# Side-chain swaps in a minibinder against a YybH family protein

This site on a YybH family protein from Sphingorhabdus sp. presents greasy and charged side chains together, mostly on beta strands. A binder has to cover the nonpolar surface while leaving neighbouring acids, arginines and backbone groups with either water or a suitable partner.

Target sequence: MVAYRLEATVSKEVEAGLRTYRKREREAYNASDLRMVDNFCSDVILASHGLPTMNGHEEIRAFFKKLWVEHRAAMEEVVDETVYEAGDLLIITGRFRLKITVKASGEVTYDNGRMLVVLKRNAVGDYELFREAALDNPAS

Starting minibinder, 77 residues: MKKGKDYIKVIGNVVFVVYILDNGKVDSVYAMKISDNTVEPLDPEEVMEELDLTEEEVEELRKKVVEEALKKFKKEQ

Folding the sequences together gives this model.
Amino acid sequence: MVAYRLEATVSKEVEAGLRTYRKREREAYNASDLRMVDNFCSDVILASHGLPTMNGHEEIRAFFKKLWVEHRAAMEEVVDETVYEAGDLLIITGRFRLKITVKASGEVTYDNGRMLVVLKRNAVGDYELFREAALDNPAS
Amino acid sequence: MKKGKDYIKVIGNVVFVVYILDNGKVDSVYAMKISDNTVEPLDPEEVMEELDLTEEEVEELRKKVVEEALKKFKKEQ
Repeated sequence: MVAYRLEATVSKEVEAGLRTYRKREREAYNASDLRMVDNFCSDVILASHGLPTMNGHEEIRAFFKKLWVEHRAAMEEVVDETVYEAGDLLIITGRFRLKITVKASGEVTYDNGRMLVVLKRNAVGDYELFREAALDNPAS
Repeated sequence: MKKGKDYIKVIGNVVFVVYILDNGKVDSVYAMKISDNTVEPLDPEEVMEELDLTEEEVEELRKKVVEEALKKFKKEQ
């Protein structure tokens, strides 16, 4: 399994929380598990390139339910390259590689991209996805 | 596909993101607003409003942000 890498220096507590978040994210995504939204703030906004902006759990769940009818997707690589700590927020830039398989044909393509991710610490100290935006097209 | 790395600088609720290619070329500079209700790119006029800066001050700020990112890039080489 291609692993998560953290290329920034952060406190031990932030590193542990970030690694926990990324593990939960990867496990749910790779399993096509719609409960992945449990790792997101109730007011999450996800603005990925090429996709409609999605607000909140229901819009995100609906999108991935539809996507996972015909496709299997895996987070093959996620690298967090910079991390800025701002109180309860982590502001992160990084890159990813997604392996997308068309279920009917077995055809595989890869989606590579750069992202800005903001995680927010909740009342029990866990990080949840608050905001995410794509930084460029993979082809640029 | 181009390869590079993002470098960030946070000023208030504005996040500057400088993408520097492996060859040292600055490919792009974003300014993003992060708030309770949005994650959105900002054009220079919007940066002026968000940070309460003049056009000249925003231009100087962007230059300093890029200079800082380039210093980090060079140290990592």

The binder meets the site with four strands. Its Ile8, Val10, Val15, Met32 and Ile34 cover target Tyr84, Ile91, Leu116 and Val118. Binder Asp6 and Tyr19 engage target Arg114, while binder Ser35, Asp36 and Val39 gather around target Arg131.

All structures and binding effects here are computed rather than measured, and may be mistaken. Each mutant is built on and compared with the template, meaning the best design so far.

## Ser28Gln and Asn37Asp

Together, Ser28Gln and Asn37Asp are predicted to stabilize the complex greatly. Ser28, in the binder's third strand, has no steady partner, whereas the longer glutamine hydrogen bonds to target Arg114 and the backbone of target Asp136. Loop residue 37 only grazes target Ile45 and Arg131 in either form, although binder Thr38 gains a backbone hydrogen bond to that arginine. Glutamine's reach is a plausible explanation, but neither swap is tested alone. This mutant becomes the template.

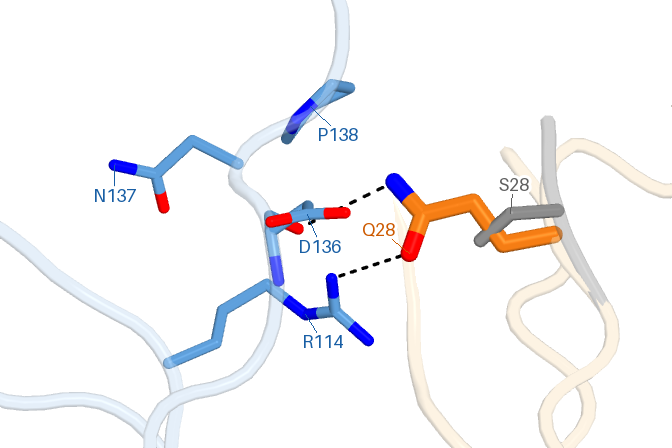
Ser28Gln, with the old side chain in gray, the new one in orange, and target Arg114, Asp136, Asn137 and Pro138 in blue. Only one of the repeated predictions is pictured each time, with dashes for its possible hydrogen bonds; some don't hold up in repeat predictions, and the text doesn't count them.

## Gln28His and Ser35Gln

With Gln28His and Ser35Gln, predicted affinity decreases sharply. In the template, these third-strand residues bond to target Arg114 and Asp136 (Gln28) and Arg131 (the Ser35 backbone). A rigid imidazole may fail to reproduce glutamine's geometry, but the mutant cannot be placed reliably on the target, so the cause stays open. Neither swap is kept.

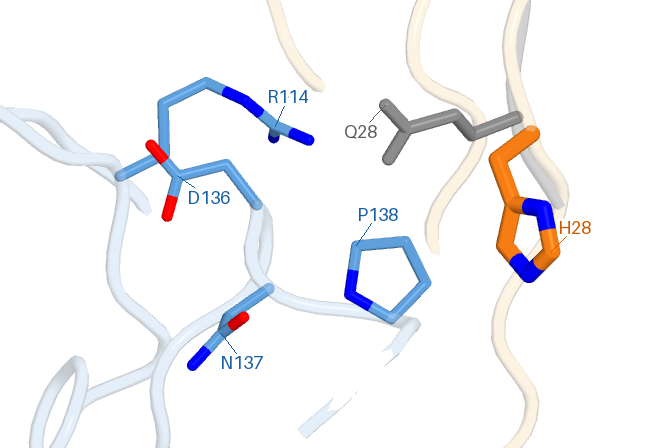
Gln28His beside target Arg114, Asp136, Asn137 and Pro138.

## Tyr19His

The Tyr19His mutant is predicted to bind more weakly. Tyrosine, in the second strand, rests against target Arg114 and Pro138. Histidine retains only the arginine and hydrogen bonds to it, as binder Tyr30 now does, while binder Gln28 loses its bond there. The new bonds apparently do not repay the disturbed arrangement, and Tyr19 stays.

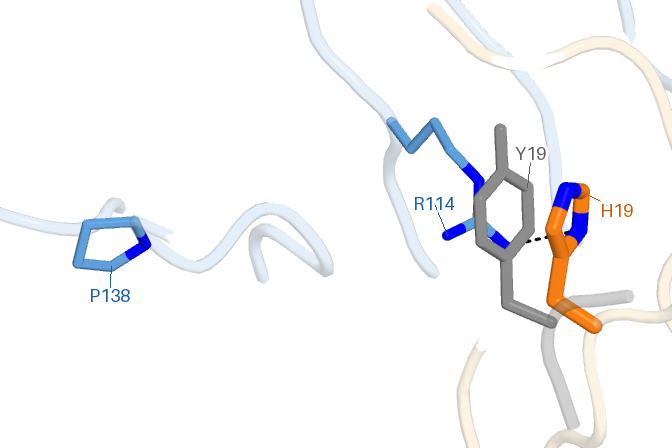
Tyr19His with target Arg114 and Pro138.

## Asp6Lys and Val39Gln

The predicted effect of Asp6Lys with Val39Gln is strongly negative, and no dependable binding mode emerges. First-strand Asp6 normally forms a salt bridge with target Arg114, despite the nearby negative charge of target Glu81. Fourth-strand Val39 lies against target Ile45 and Arg131. Either reversing the charge or making a nonpolar contact polar could be responsible. The template is unchanged.

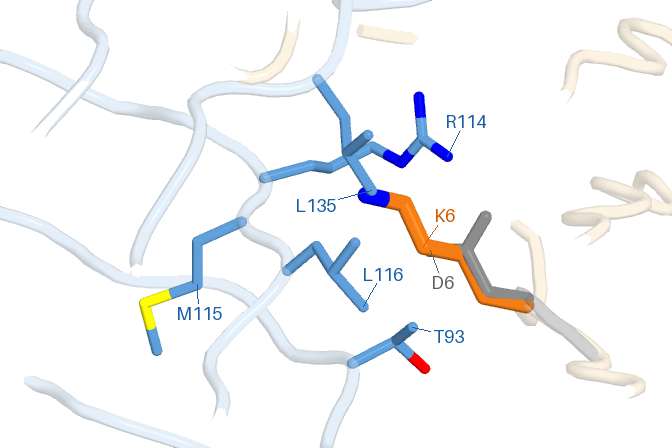
Asp6Lys laid onto the earlier design's pose, near target Thr93, Arg114, Leu116 and Leu135.

## Lys3Arg and Tyr19Phe

Combining Lys3Arg and Tyr19Phe makes the modelled interaction much weaker. Loop position 3 has no lasting contact before or after. Phe19 still leans on target Arg114 and trades target Pro138 for Asn137, but the bond from binder Gln28 to Arg114 disappears again. Tyrosine's hydroxyl may help organize this polar corner, though the accompanying swap prevents a firm conclusion. Both are dropped.

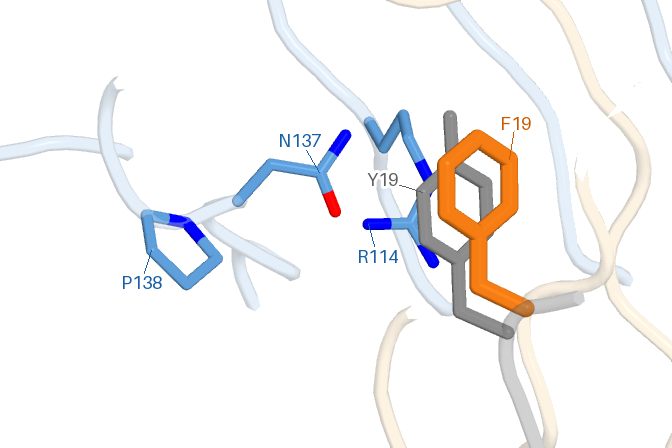
Tyr19Phe among target Arg114, Asn137 and Pro138.

## Gln28Arg

Gln28Arg is predicted to destabilize the complex. The arginine gives up glutamine's hydrogen bonds to target Arg114 and the Asp136 backbone, and merely brushes Asp136. Farther away, binder Ile34 and Thr38 lose their hold on target Val118 and Arg131, respectively. A neutral amide probably suits the neighbourhood of Arg114 better than another positive charge does, and Gln28 remains.

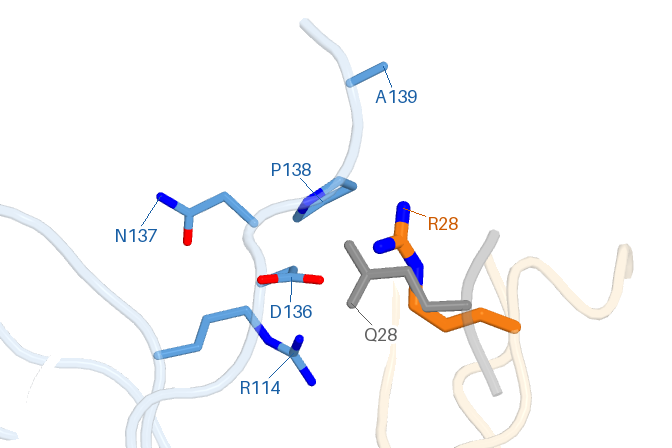
Gln28Arg near target Arg114 and the stretch from Asp136 to Ala139.

## Tyr30Lys and Asp43Glu

Predicted affinity increases with Tyr30Lys and Asp43Glu. Third-strand Tyr30 lies against target Leu135 and hydrogen bonds to both the backbone and side chain of target Asp136. Lysine replaces these contacts with a salt bridge to Asp136. Binder Asp27 also settles against target Pro138, while Gln28 loses its bond to target Arg114. Loop position 43 has no steady contact either way, so the charge pair is the likelier, though unisolated, cause. Both swaps enter the template.

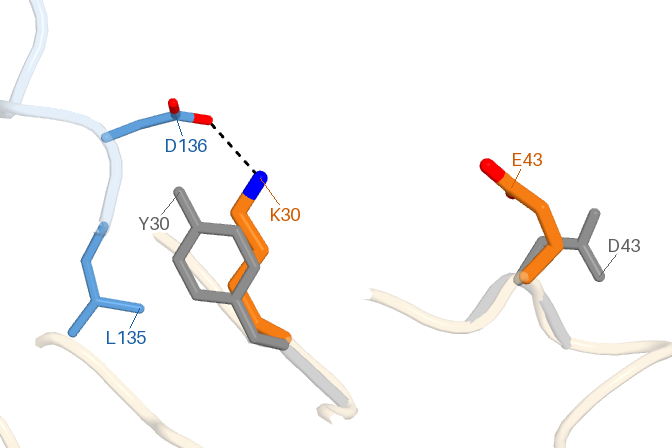
Tyr30Lys and Asp43Glu, shown with target Leu135 and Asp136.

## Met32Leu and Ile34Leu

The modelled interaction gets weaker when Met32Leu and Ile34Leu are made in the third strand. Met32 sits against target Leu116, whereas leucine only skims Leu116 and Ala133. Leu34 keeps target Val118 and adds Arg131. All these binder side chains are nonpolar, which suggests that shape matters as well as greasiness. The template stands.

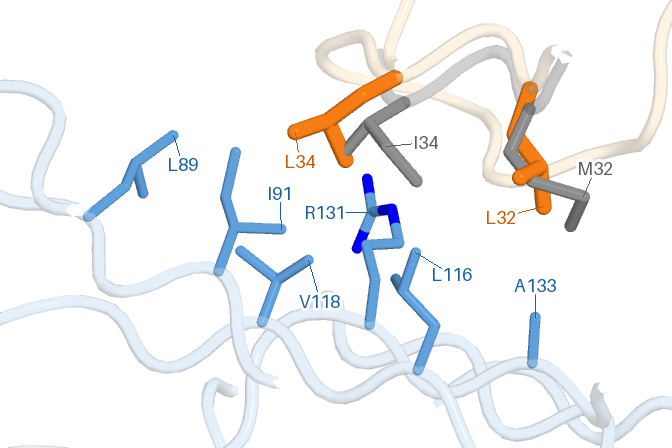
Met32Leu and Ile34Leu facing target Ile91, Leu116, Val118, Arg131 and Ala133.

## Lys3Phe and Gly4Tyr

A mutant carrying Lys3Phe and Gly4Tyr is predicted to bind far more weakly. In the current template, Lys3 touches target Pro138, and Gly4, in the first strand, grazes target Glu81. Aromatic rings might crowd this polar edge, or the backbone might need glycine's flexibility, but there is no trustworthy bound structure to decide. Neither swap is carried forward.

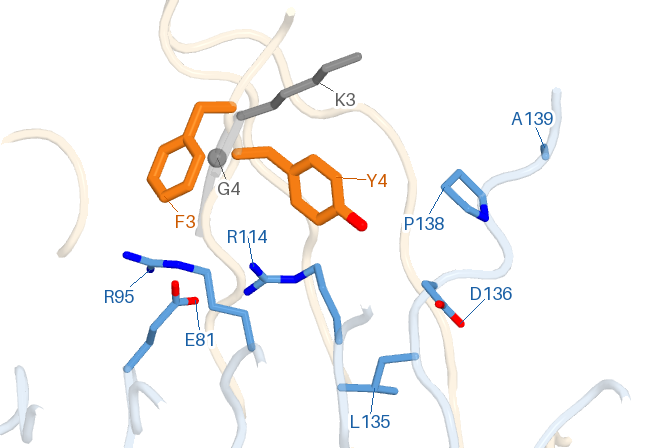
Lys3Phe and Gly4Tyr with target residues including Glu81, Arg95, Arg114 and Pro138.

## Val15Thr and Thr38Ile

Val15Thr plus Thr38Ile has a large negative predicted effect. Second-strand Val15 nestles against target Ile91, while the similarly sized but polar threonine hardly meets it. Fourth-strand residue 38 stays at the fringe of target Ile45 and Arg131. Binder Met32 also loses target Leu116, and Val39 loses target Ile45, suggesting a wider loosening of nonpolar contact. The pair is set aside.

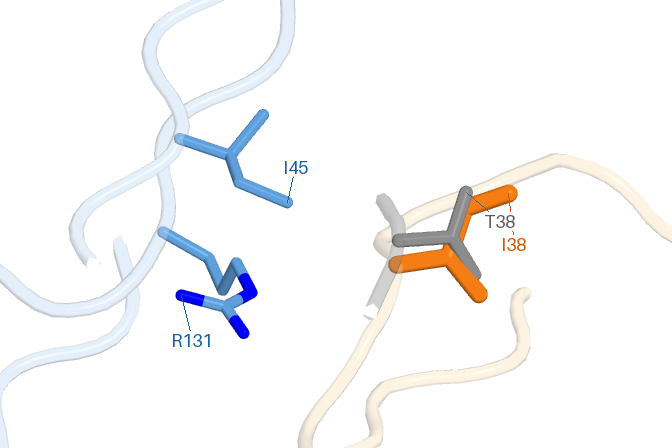
Thr38Ile next to target Ile45 and Arg131.

## Ile34Leu

On its own, Ile34Leu decreases predicted affinity. Both isomers contact target Val118, and binder Asp6 even gains a hydrogen bond to target Thr93, so the contacts do not explain the loss. Isoleucine's beta branching may suit the strand better. This swap could account for the earlier double-leucine result, leaving the cost of Met32Leu unknown. Ile34 is retained.

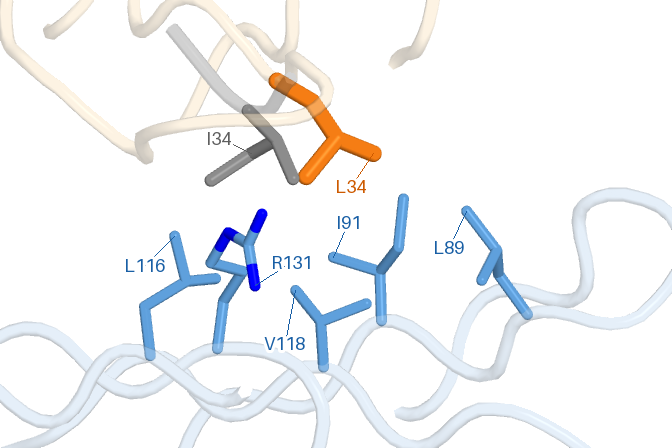
Ile34Leu amid target Leu89, Ile91, Leu116, Val118 and Arg131.

## Asp6Glu

Asp6Glu is predicted to destabilize the complex severely. Aspartate fits against target Thr93 while pairing with target Arg114; with glutamate, the binder finds no convincing placement. The charge is the same, so the extra methylene presumably spoils a close fit or brings the carboxylate nearer target Glu81. The template keeps Asp6.

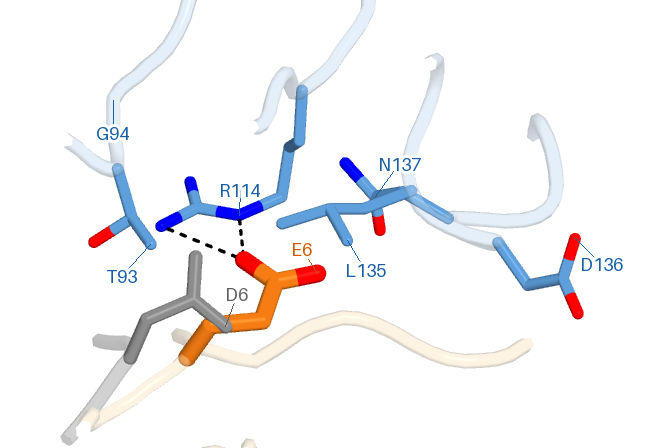
Asp6Glu surrounded by target Thr93, Gly94, Arg114 and Leu135 to Asn137.

## Asp27Asn

With Asp27Asn, the binder is predicted to bind more tightly. This third-strand residue loses its contact with target Pro138 and finds no steady replacement. However, binder Gln28 regains its hydrogen bond to target Arg114 while releasing the Asp136 backbone, and binder Asp6 now also presses against that arginine. Removing the charge seems to help indirectly, through these other residues. The mutant is the new template.

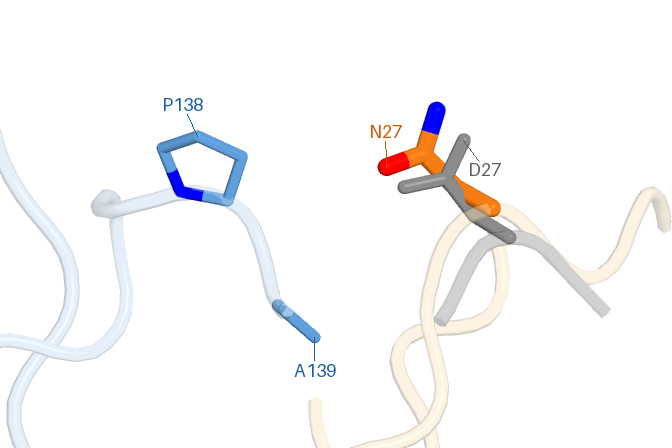
Asp27Asn alongside target Pro138 and Ala139.

## Asp36Met

The predicted effect of Asp36Met is negative. This loop residue keeps its backbone hydrogen bond to target Arg131, but binder Thr38 loses its own. Aspartate may help shape the loop or offer a favorable charge near the arginine, and it stays in the template.

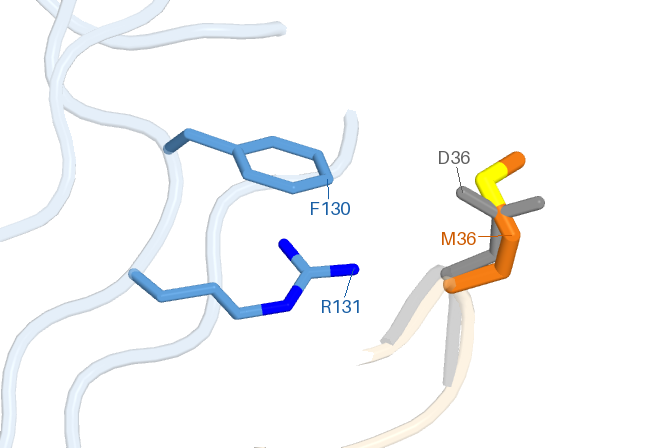
Asp36Met by target Phe130 and Arg131.

## Val15Lys and Val39Ala

Predicted affinity decreases steeply for Val15Lys with Val39Ala, and the bound arrangement becomes uncertain. Lysine puts a charge where valine covers target Ile91, while alanine shortens the side chain that meets target Ile45 and Arg131. Either could undermine nonpolar packing. Both valines are kept.

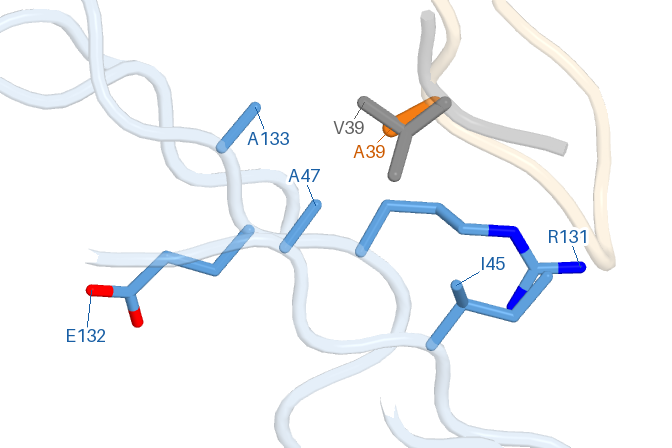
Val39Ala superimposed on the earlier design's pose, with target Ile45, Ala47 and Arg131 to Ala133.

## Asp6Ser and Tyr19Asp

Asp6Ser and Tyr19Asp leave the modelled interaction far weaker. Ser6 still touches target Thr93 and makes backbone hydrogen bonds to it and to target Glu81, while the salt bridge with target Arg114 passes to Asp19. Binder Gln28 and Thr38 lose their bonds to the target's arginines, and binder Lys2 leaves target Arg95. A relocated salt bridge appears to be a poor substitute for the original acid and ring together. The template does not change.

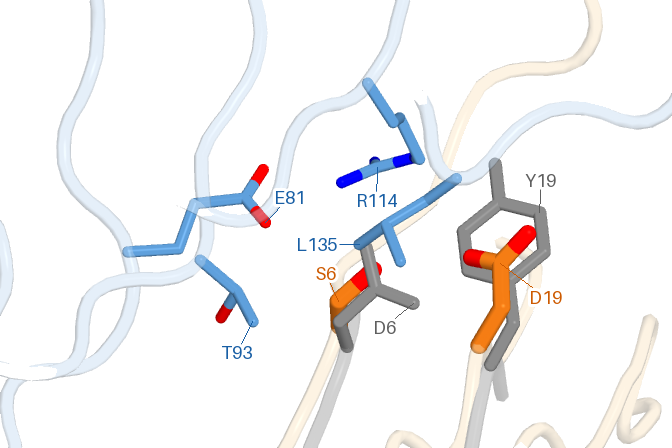
Asp6Ser and Tyr19Asp with target Glu81, Thr93, Arg114 and Leu135.

## Ile34Met and Asp36Glu

Ile34Met with Asp36Glu is predicted to destabilize the complex substantially. Residue 34 shifts from target Val118 to Leu89 and Ile91, and Glu36 forfeits the backbone bond to target Arg131, making only glancing contact with Phe130. First-strand contacts rearrange too, with binder Val10 losing target Ile91. The longer side chains may displace the sheet, though their effects cannot be separated. Neither is adopted.

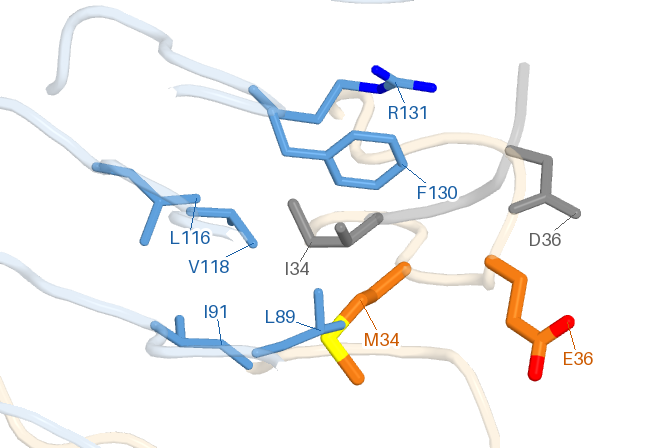
Ile34Met and Asp36Glu opposite target Leu89, Ile91, Val118, Phe130 and Arg131.

## Asp27Asn, Ser28Gln, Tyr30Lys, Asn37Asp and Asp43Glu combined

The best design overall carries these five swaps. It has a confidently modelled interface and is predicted to bind much more tightly than the starting minibinder.

Final sequence: MKKGKDYIKVIGNVVFVVYILDNGKVNQVKAMKISDDTVEPLEPEEVMEELDLTEEEVEELRKKVVEEALKKFKKEQ

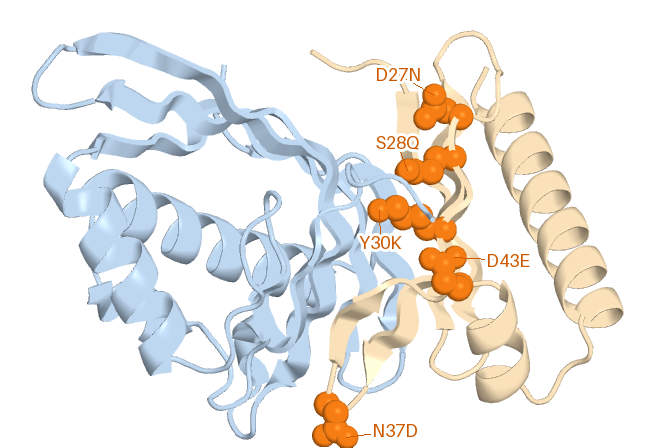
The whole final complex, with the target in pale blue, the binder in pale orange and side chains that differ from the start as orange spheres.

The predictions favor a precise set of partners around target Arg114: a short acid at binder position 6, tyrosine at 19 and glutamine at 28, with neutral asparagine at 27. They also favor lysine at 30, tested only alongside Asp43Glu. It pairs with target Asp136 when introduced and bonds to the backbone of target Leu135 in the final model.

Over target Tyr84, Ile91, Leu116 and Val118, the favored surface remains nonpolar, with binder Ile8, Val10, Val15, Met32 and Ile34. Target Arg131 is held by the binder's backbone at 35, 36 and 38, with aspartate preferred at 36, while binder Val39 covers both that arginine and target Ile45.

The predictions argue against lengthening Asp6, replacing Tyr19, placing a positive charge at 28 or reshaping Ile34. Paired swaps also caution against polar residues at 15, polar or smaller ones at 39, and aromatic bulk at 3 and 4. On this target, an added hydrogen bond or salt bridge should be weighed against the contacts it displaces.